Biochemist: A lone tryptophan sits on one strand of our target, the type IV pilus assembly protein PilZ from Chromobacteriaceae.

The target sequence is: MELEKENVVTRPDGNRPGVMSLHIKERGALYAAYMPFLRNGGIFIPTGKALALGEEVFLLLTLMDDPQKVAVQGKVVWITPAGANNSLAQGVGVEFAGSDEGRQARSKIEALLGGVLNSTRPTHTM

The starting design, a 63-residue minibinder, is: SRLEREYYALQQEFGQVMQTLGPAQREEAFEEAVDMQRDFRRASPGGKARVLRRYRRFLERYQ

In silico complex, binder last:
């Protein structure tokens, strides 16, 4: 899997959201991470860091070979803890904010995935 | 713990159910599953057992 993880956010005190960076190098990895069933769309981030449901984070995504990062705020809506399932990676699902940036991130991911969106192959969350 | 293992086994079963649903049903079902995960993780041991019962009934709706 060519999924690169960058520095995971240290939980900030107060209201400031932390930053999570993720570089997804291949379409298969993007398919596995993408969560199309969330209202605003979202992405699963493999991580061993403890995050709380409802925690706001700032996402900085590099998608496949596009060097321009996608910057979007999101909220943790899903947790897969270590050892919870035989085949699922530990990590968190982050739903994109219902903002212009969130809609753009979702649109770009769906464009990159194309017909693969209809696949029933397993993902990180399903 | 045993309750947590049981919960995440139900969550895996839910993933299989999701594969059978259309897009609108998936969105609605996943929102409910998110609420159940939040409730499970916050609950006392007795409350966790009640959330497991809720989850089983939830999955039965899609059988």
């Amino acid at each position: 899997m060519e999924l690169e993880k960058e520095n995971v956010v240290t939980r900030p005190d107060g209201n400031r959201p932390g930053v999570m960076s993720l570089h997804i190098k291949e379409r298969g990895a993007l398919y596995a991470a993408y969560m199309p069933f969330l209202r605003n769309g979202g992405i699963f981030i493999p991580t061993g860091k403890a995050l709380a449901l409802g925690e706001e984070v700032f996402l900085l995504l590099t998608l496949m070979d596009d060097p321009q990062k996608v910057a979007v705020q999101g909220k943790v809506v899903w947790i897969t803890p270590a050892g919870a399932n035989n085949s699922l990676a530990q990590g968190v699902g982050v739903e994109f904010a219902g903002s212009d940036e969130g809609r753009q991130a979702r649109s770009k991911i769906e464009a990159l995935l194309g017909g693969v969106l209809n696949s029933t192959r397993p993902t990180h969350t399903m | 713990s045993r309750l947590e293992r049981e919960y995440y086994a139900l969550q895996q079963e839910f993933g299989q159910v999701m594969q059978t649903l259309g897009p609108a049903q998936r969105e609605e079902a996943f929102e409910e599953a998110v609420d159940m995960q939040r409730d499970f993780r916050r609950a006392s041991p007795g409350g966790k057992a009640r959330v497991l019962r809720r989850y089983r009934r939830f999955l039965e709706r899609y059988q």

Each step edits the best design so far, the incumbent, and is compared with it. What is the evidence?

Structural biologist: All the structures and outcomes come from a structure prediction model, not from measurement, and real binding may differ.

Biochemist: What does E27A do, in the binder's second helix?

Structural biologist: Predicted affinity is essentially unchanged, so the starting design stays. Neither version docks reliably, which leaves no contacts to interpret.

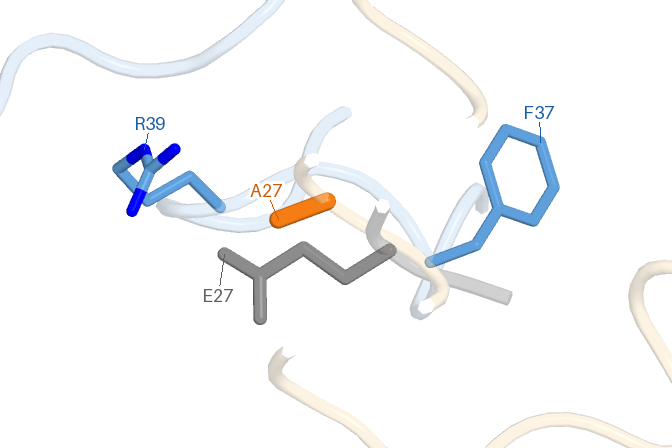
E27A near target F37 and R39, with the old side chain gray, the new one orange and target residues blue. In every panel, a dashed line is a polar contact in that particular model; only those that persist from model to model count as bonds in the text.

Biochemist: And Q37Y, further along that helix?

Structural biologist: It underperforms in silico and is dropped. Tyrosine offers a broad ring in place of a flexible amide, but the binder's placement remains uncertain, so contacts cannot explain the loss.

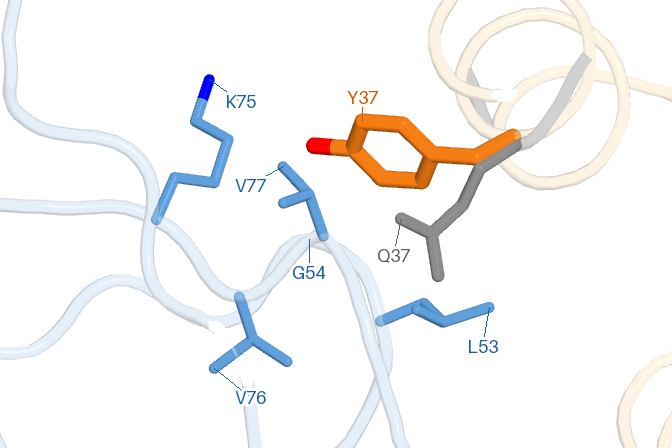
Q37Y, with the old binder laid onto the new pose, near target L53, K75, V76 and V77.

Biochemist: Suppose the binder takes Q37L instead, along with Y8A in the first helix.

Structural biologist: The calculation disfavors that pair. There is still no dependable binding mode, and I cannot say which edit is responsible.

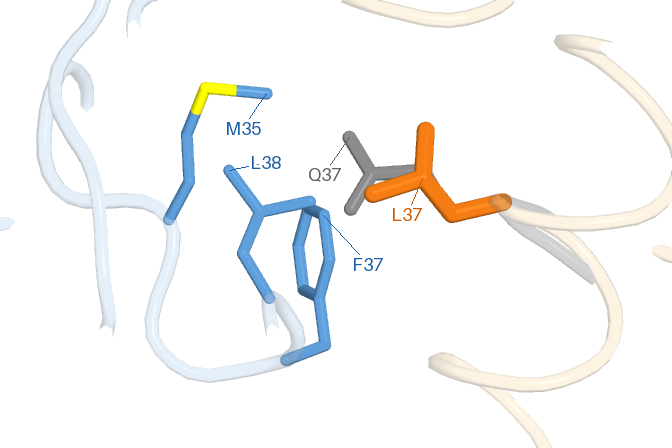
Q37L, with the old binder laid onto the new pose, near target M35, F37 and L38.

Biochemist: What about M18F in the first helix with E27R in the second?

Structural biologist: The modelled interface improves greatly, and both edits enter the incumbent. The binder now settles into a defined position. Its F18 lies against target F37 and M126, and its R27 also rests on F37, despite the nearby positive charge of target R106. A rigid ring and arginine's long hydrocarbon stem plausibly suit these nonpolar loop residues, though this step cannot divide the credit.

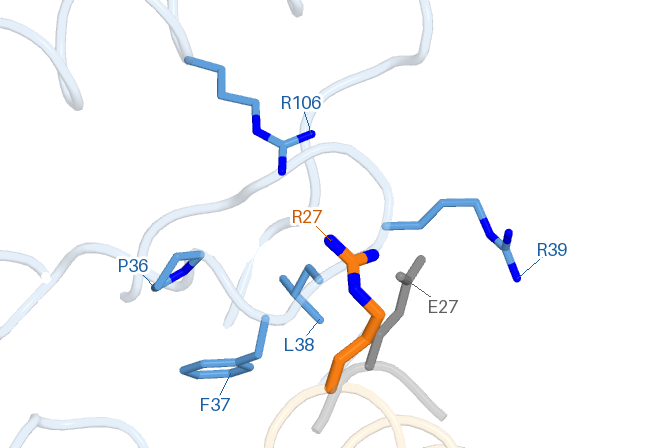
E27R among target P36, F37, L38, R39 and R106.

Biochemist: How does F30L fare, in the second helix?

Structural biologist: Predicted affinity is far lower. In the incumbent, binder F30 nestles among target M35, F37, L38 and W78, linking a hydrophobic loop to the strand tryptophan. With leucine, the binder has no reliable placement. The smaller, branched side chain probably cannot span that patch, and phenylalanine stays.

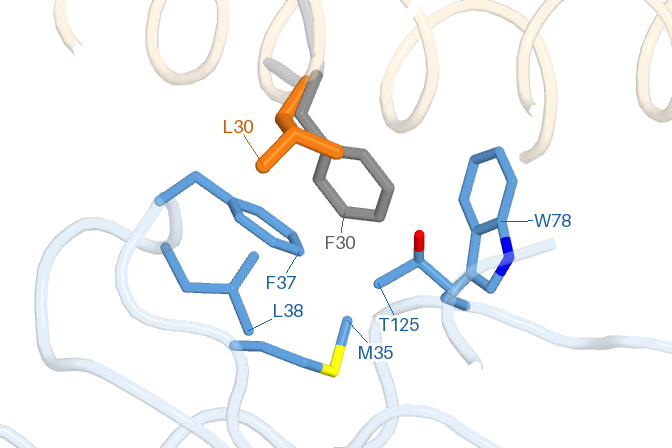
F30L, with the variant laid onto the earlier design's pose, near target M35, F37, L38, W78 and T125.

Biochemist: G15V adds a side chain to the first helix. What follows?

Structural biologist: The modelled interface deteriorates. Binder G15 only grazes target M126, whereas valine presses against M126 and L88. Elsewhere, though, binder Q12 leaves target N85 and binder Q37 leaves target W78. My inference is that the added bulk shifts how the binder sits, so more local contact need not mean a better fit.

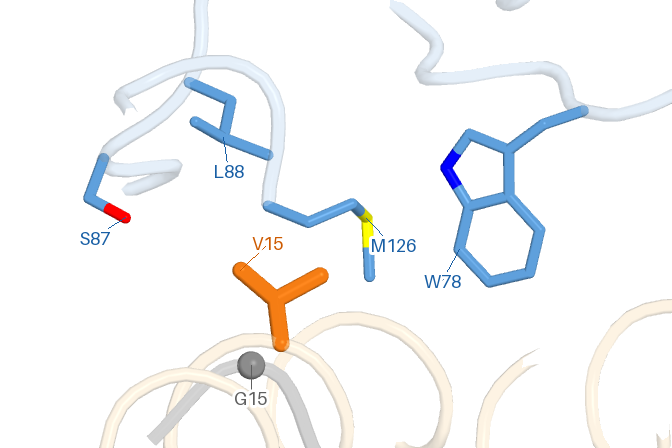
G15V beside target W78, S87, L88 and M126.

Biochemist: What happens with Q11Y and F18V together, both in the first helix?

Structural biologist: They are strongly disfavored by the calculation. Binder Q11 lies on target W78 and hydrogen bonds to the backbone of I79, while binder F18 covers target F37 and M126. With both replaced, the docking becomes uncertain. Two attachment points change at once, so either edit could be to blame.

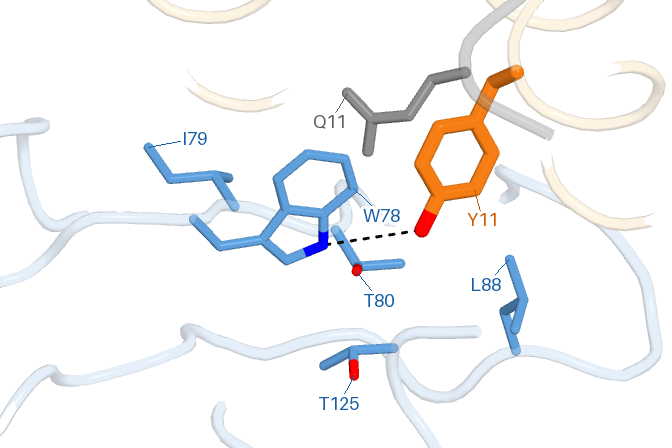
Q11Y near target W78, I79, T80, L88 and T125.

Biochemist: And Q19E in the first helix, paired with R26Q in the second?

Structural biologist: Predicted affinity decreases sharply, and the variant has no trustworthy pose. The old contacts hardly explain that: binder Q19 merely brushes target T120 through T123 and M126, and binder R26 skims target F37. Both edits make the binder more negative, but a role for charge is conjecture.

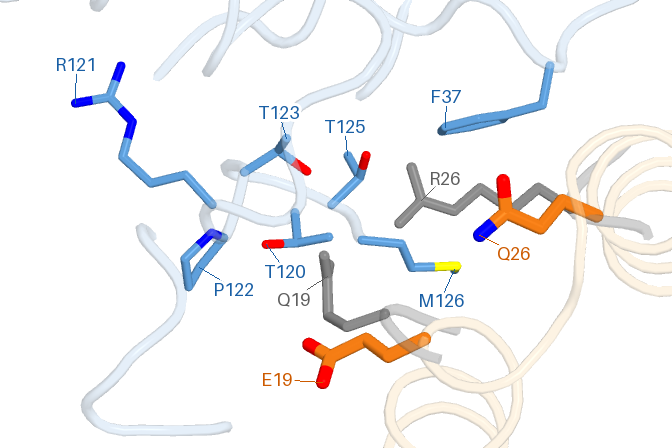
Q19E and R26Q with target F37, T120 through T123, T125 and M126.

Biochemist: What does F18I do by itself?

Structural biologist: It underperforms in silico by a wide margin. Isoleucine keeps the contact with target M126 but loses the one with F37. Hydrophobicity alone seems insufficient here; the longer phenylalanine can reach both residues, bridging separate parts of the target chain.

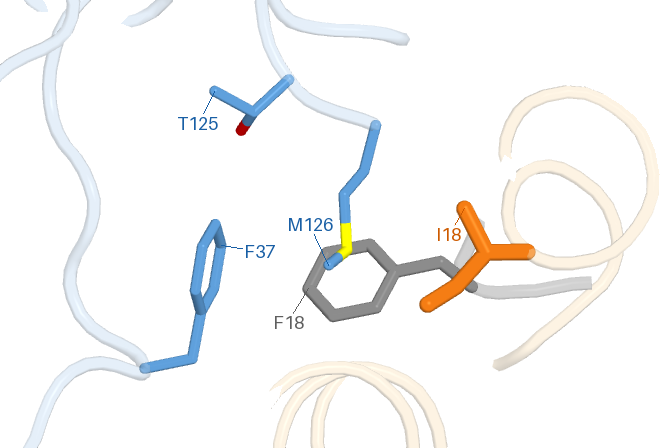
F18I beside target F37, T125 and M126.

Biochemist: How about R27N, in the second helix?

Structural biologist: Predicted affinity is lower, so arginine stays. Asparagine removes the like-charge pairing with target R106, but only skirts P36 and F37, where arginine leans firmly on F37. Binder Q19 gains a hydrogen bond to the target's M126 backbone and binder R41 meets target I79, yet binder Q11 loses its bond to the I79 backbone. The losses apparently outweigh the gains.

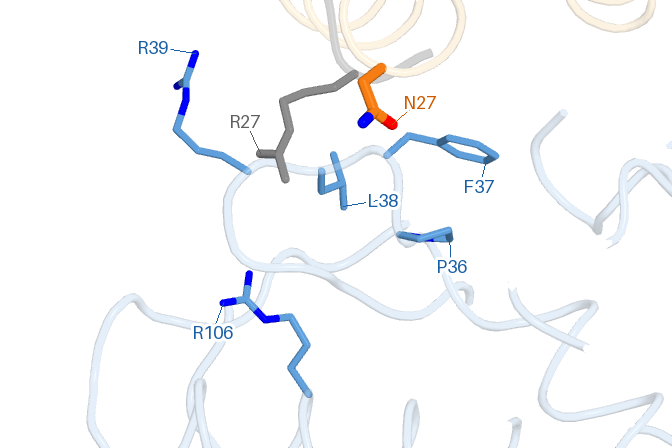
R27N near target P36, F37, L38, R39 and R106.

Biochemist: V34I adds one carbon in the same helix. How does it compare?

Structural biologist: It outperforms the incumbent in silico and is carried forward. Valine contacts target W78; isoleucine keeps that contact and also reaches V77, probably covering the strand's nonpolar surface more fully. Binder R27 is also no longer close to target R106, which may ease some repulsion.

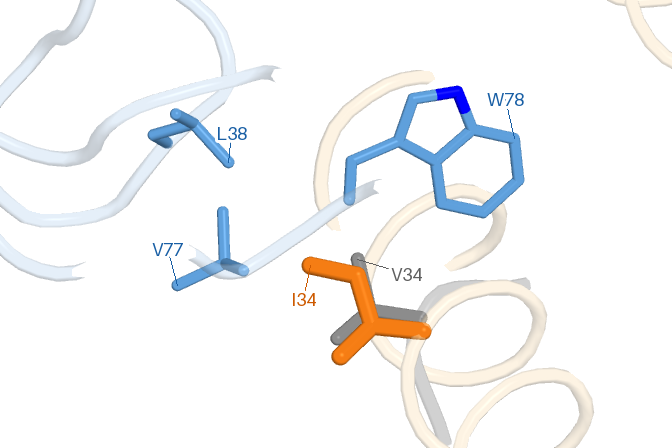
V34I with target L38, V77 and W78.

Biochemist: What if R26Q is made alone?

Structural biologist: The calculation disfavors it. Binder R26 lightly touches target F37 and R121, while glutamine makes no lasting contact. The first helix also loosens: binder Q11 loses its hydrogen bond to the target's I79 backbone, and binder Q12 and F14 come away from target N85 and W78, respectively. Arginine may therefore help position the binder, despite its marginal contacts.

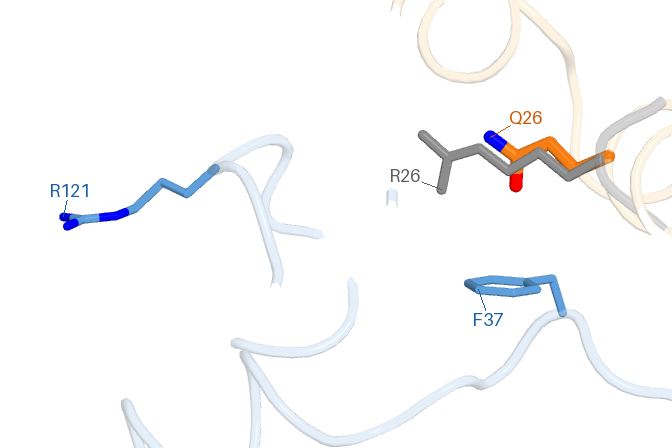
R26Q near target F37 and R121.

Biochemist: Back on the first helix, what comes of Q12H?

Structural biologist: The modelled interface is about as good as before, and the edit is not kept. Histidine lies against target N85 as glutamine does, and adds a hydrogen bond to it. Binder F30 gains target T125, but binder F14 and Q37 lose target W78. These changes may simply cancel.

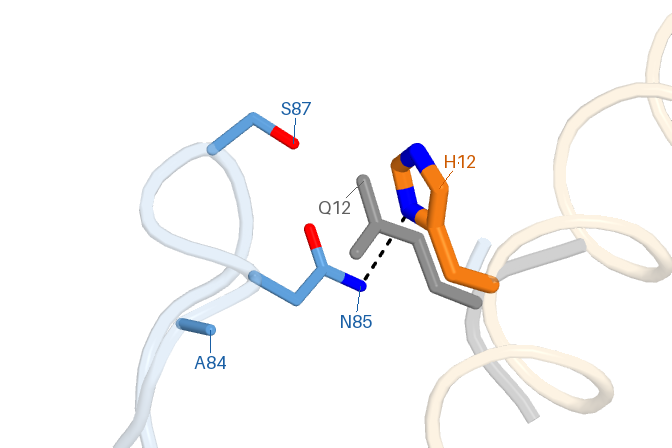
Q12H beside target A84, N85 and S87.

Biochemist: And Q11R, next door?

Structural biologist: Predicted affinity increases, making this the incumbent. Arginine preserves glutamine's contact with target W78 and its hydrogen bond to the I79 backbone, then adds a hydrogen bond to T80. Its stem can lie along the ring while its tip donates to several acceptors, which likely suits this strand. Binder F30 also picks up target T125, although binder Q12 and F14 part from target N85 and W78.

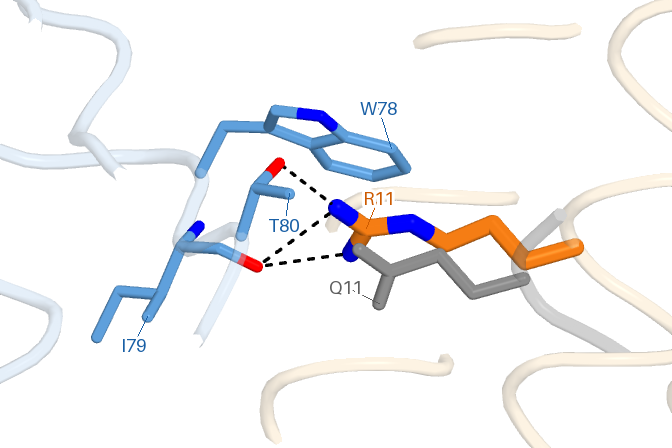
Q11R with target W78, I79 and T80.

Biochemist: What does the combination of F18Y and R27H give?

Structural biologist: The modelled interface deteriorates severely, and the contacts do not show why. Tyrosine still meets target F37 and M126, and histidine keeps F37 while adding a hydrogen bond to its backbone. Binder F30 does lose target T125. Placing a hydroxyl among nonpolar groups could be costly, but neither edit is tested alone.

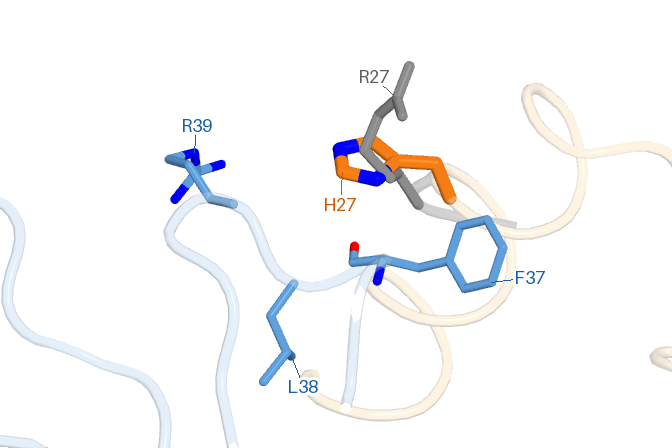
R27H beside target F37, L38 and R39.

Biochemist: How does the second helix take F30Y?

Structural biologist: Predicted affinity is much lower. Tyrosine retains target M35, F37, L38, T125 and M126 and even hydrogen bonds to T125, but it loses W78. The salt bridge from binder E31 to target R39 also breaks, while binder R26 and I34 settle against target F37 and L38, respectively. Accommodating the hydroxyl seems to pull the ring away from the tryptophan, at a price the new bond does not repay.

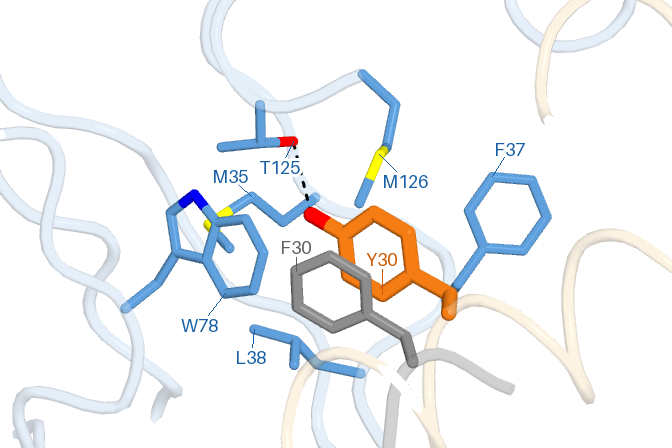
F30Y among target M35, F37, L38, W78, T125 and M126.

Biochemist: What is the effect of E31A, one position along?

Structural biologist: The calculation is roughly indifferent, so the incumbent stands. Alanine gives up glutamate's salt bridge with target R39 and finds no persistent contact in its place. The bridge apparently contributes little, as is common where water competes for charged groups. Its loss is thus unlikely to explain the F30Y result.

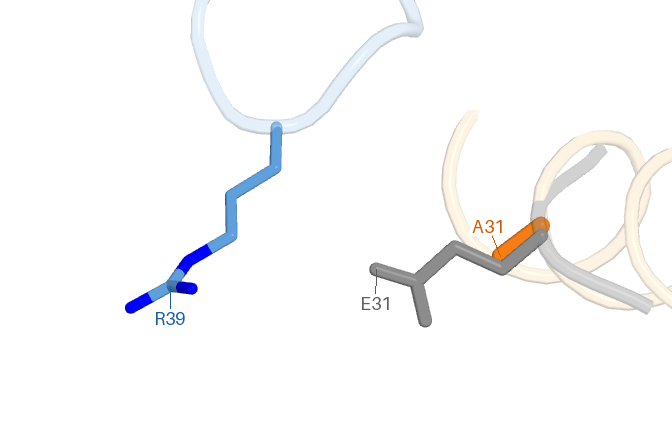
E31A opposite target R39.

Biochemist: And F30L, this time on the present incumbent?

Structural biologist: It again underperforms heavily in silico. Now the binder stays docked, and leucine holds target F37, L38 and M126 while losing M35, W78 and T125. Binder R26 also takes over from R27 against target F37. Both leucine and tyrosine lose the tryptophan, which suggests that this pocket favors a full ring with no polar tip.

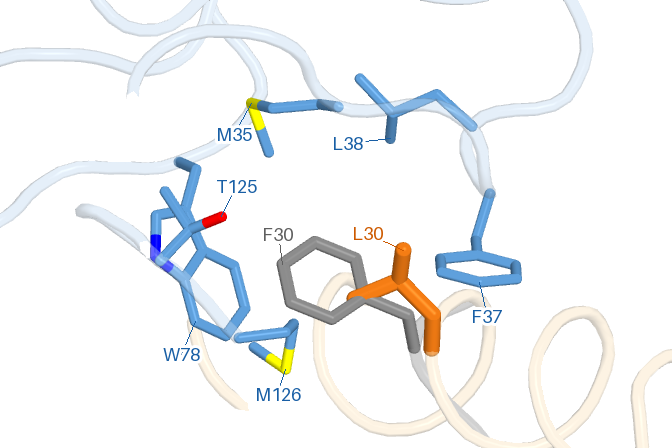
F30L among target M35, F37, L38, W78, T125 and M126.

Biochemist: What about R11V, in the first helix?

Structural biologist: Predicted affinity decreases steeply. Valine still touches target W78, but its side chain cannot make arginine's hydrogen bonds to the I79 backbone and T80. Binder F14 regains target W78, yet binder Y8, F30 and I34 lose target A84, T125 and W78, respectively. Those hydrogen bonds probably help align both helices on the site.

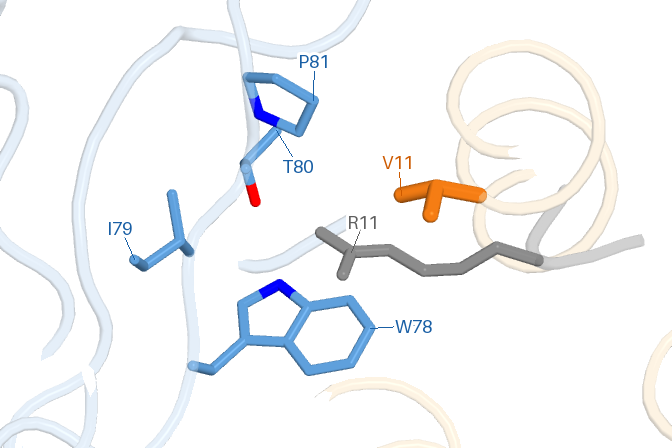
R11V near target W78, I79, T80 and P81.

Biochemist: Which design comes out best overall?

Structural biologist: The one carrying Q11R, M18F, E27R and V34I. It far outperforms the starting design in silico, and its interface is predicted with confidence.

Its sequence is: SRLEREYYALRQEFGQVFQTLGPAQRREAFEEAIDMQRDFRRASPGGKARVLRRYRRFLERYQ

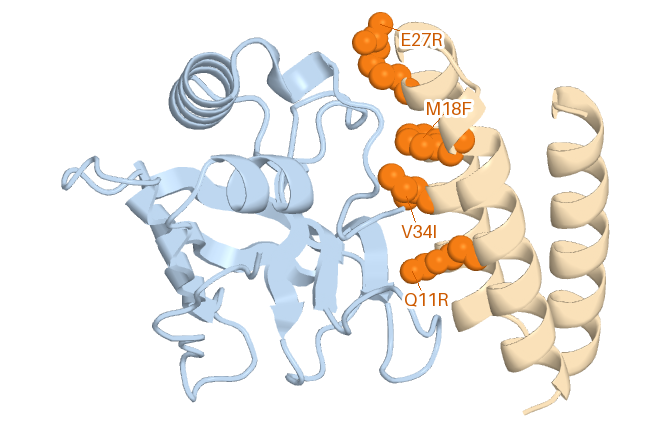
The whole final complex, with the target pale blue, the binder pale orange and the side chains changed by Q11R, M18F, E27R and V34I as orange spheres.

Biochemist: So what does this target want from a binder?

Structural biologist: The predictions favor close nonpolar coverage of target F37, W78 and M126. Binder F30 sits at the center and reaches all of them, F18 bridges target F37 and M126, and isoleucine at binder position 34 extends along target V77 and W78. Beside that core, they favor a long hydrogen bond donor at binder position 11, with arginine the best of those tried, to engage the target's I79 backbone and T80. Arginine is also preferred at binder positions 26 and 27, next to target F37.

Around the rim, binder Y8 meets target P81 and A84, binder Q19 hydrogen bonds to the target's M126 backbone, and binder Q37 and R41 lie on target L53 and I79, though no step isolates their worth in this pose. Binder positions 12 and 31 tolerate the edits tried.

The calculation disfavors smaller aliphatic residues in place of F18 or F30, a hydroxyl on the ring at 30, valine at 11 or 15, and shorter amides at 26 or 27. An extra hydrogen bond or contact is not expected to help if it displaces the core.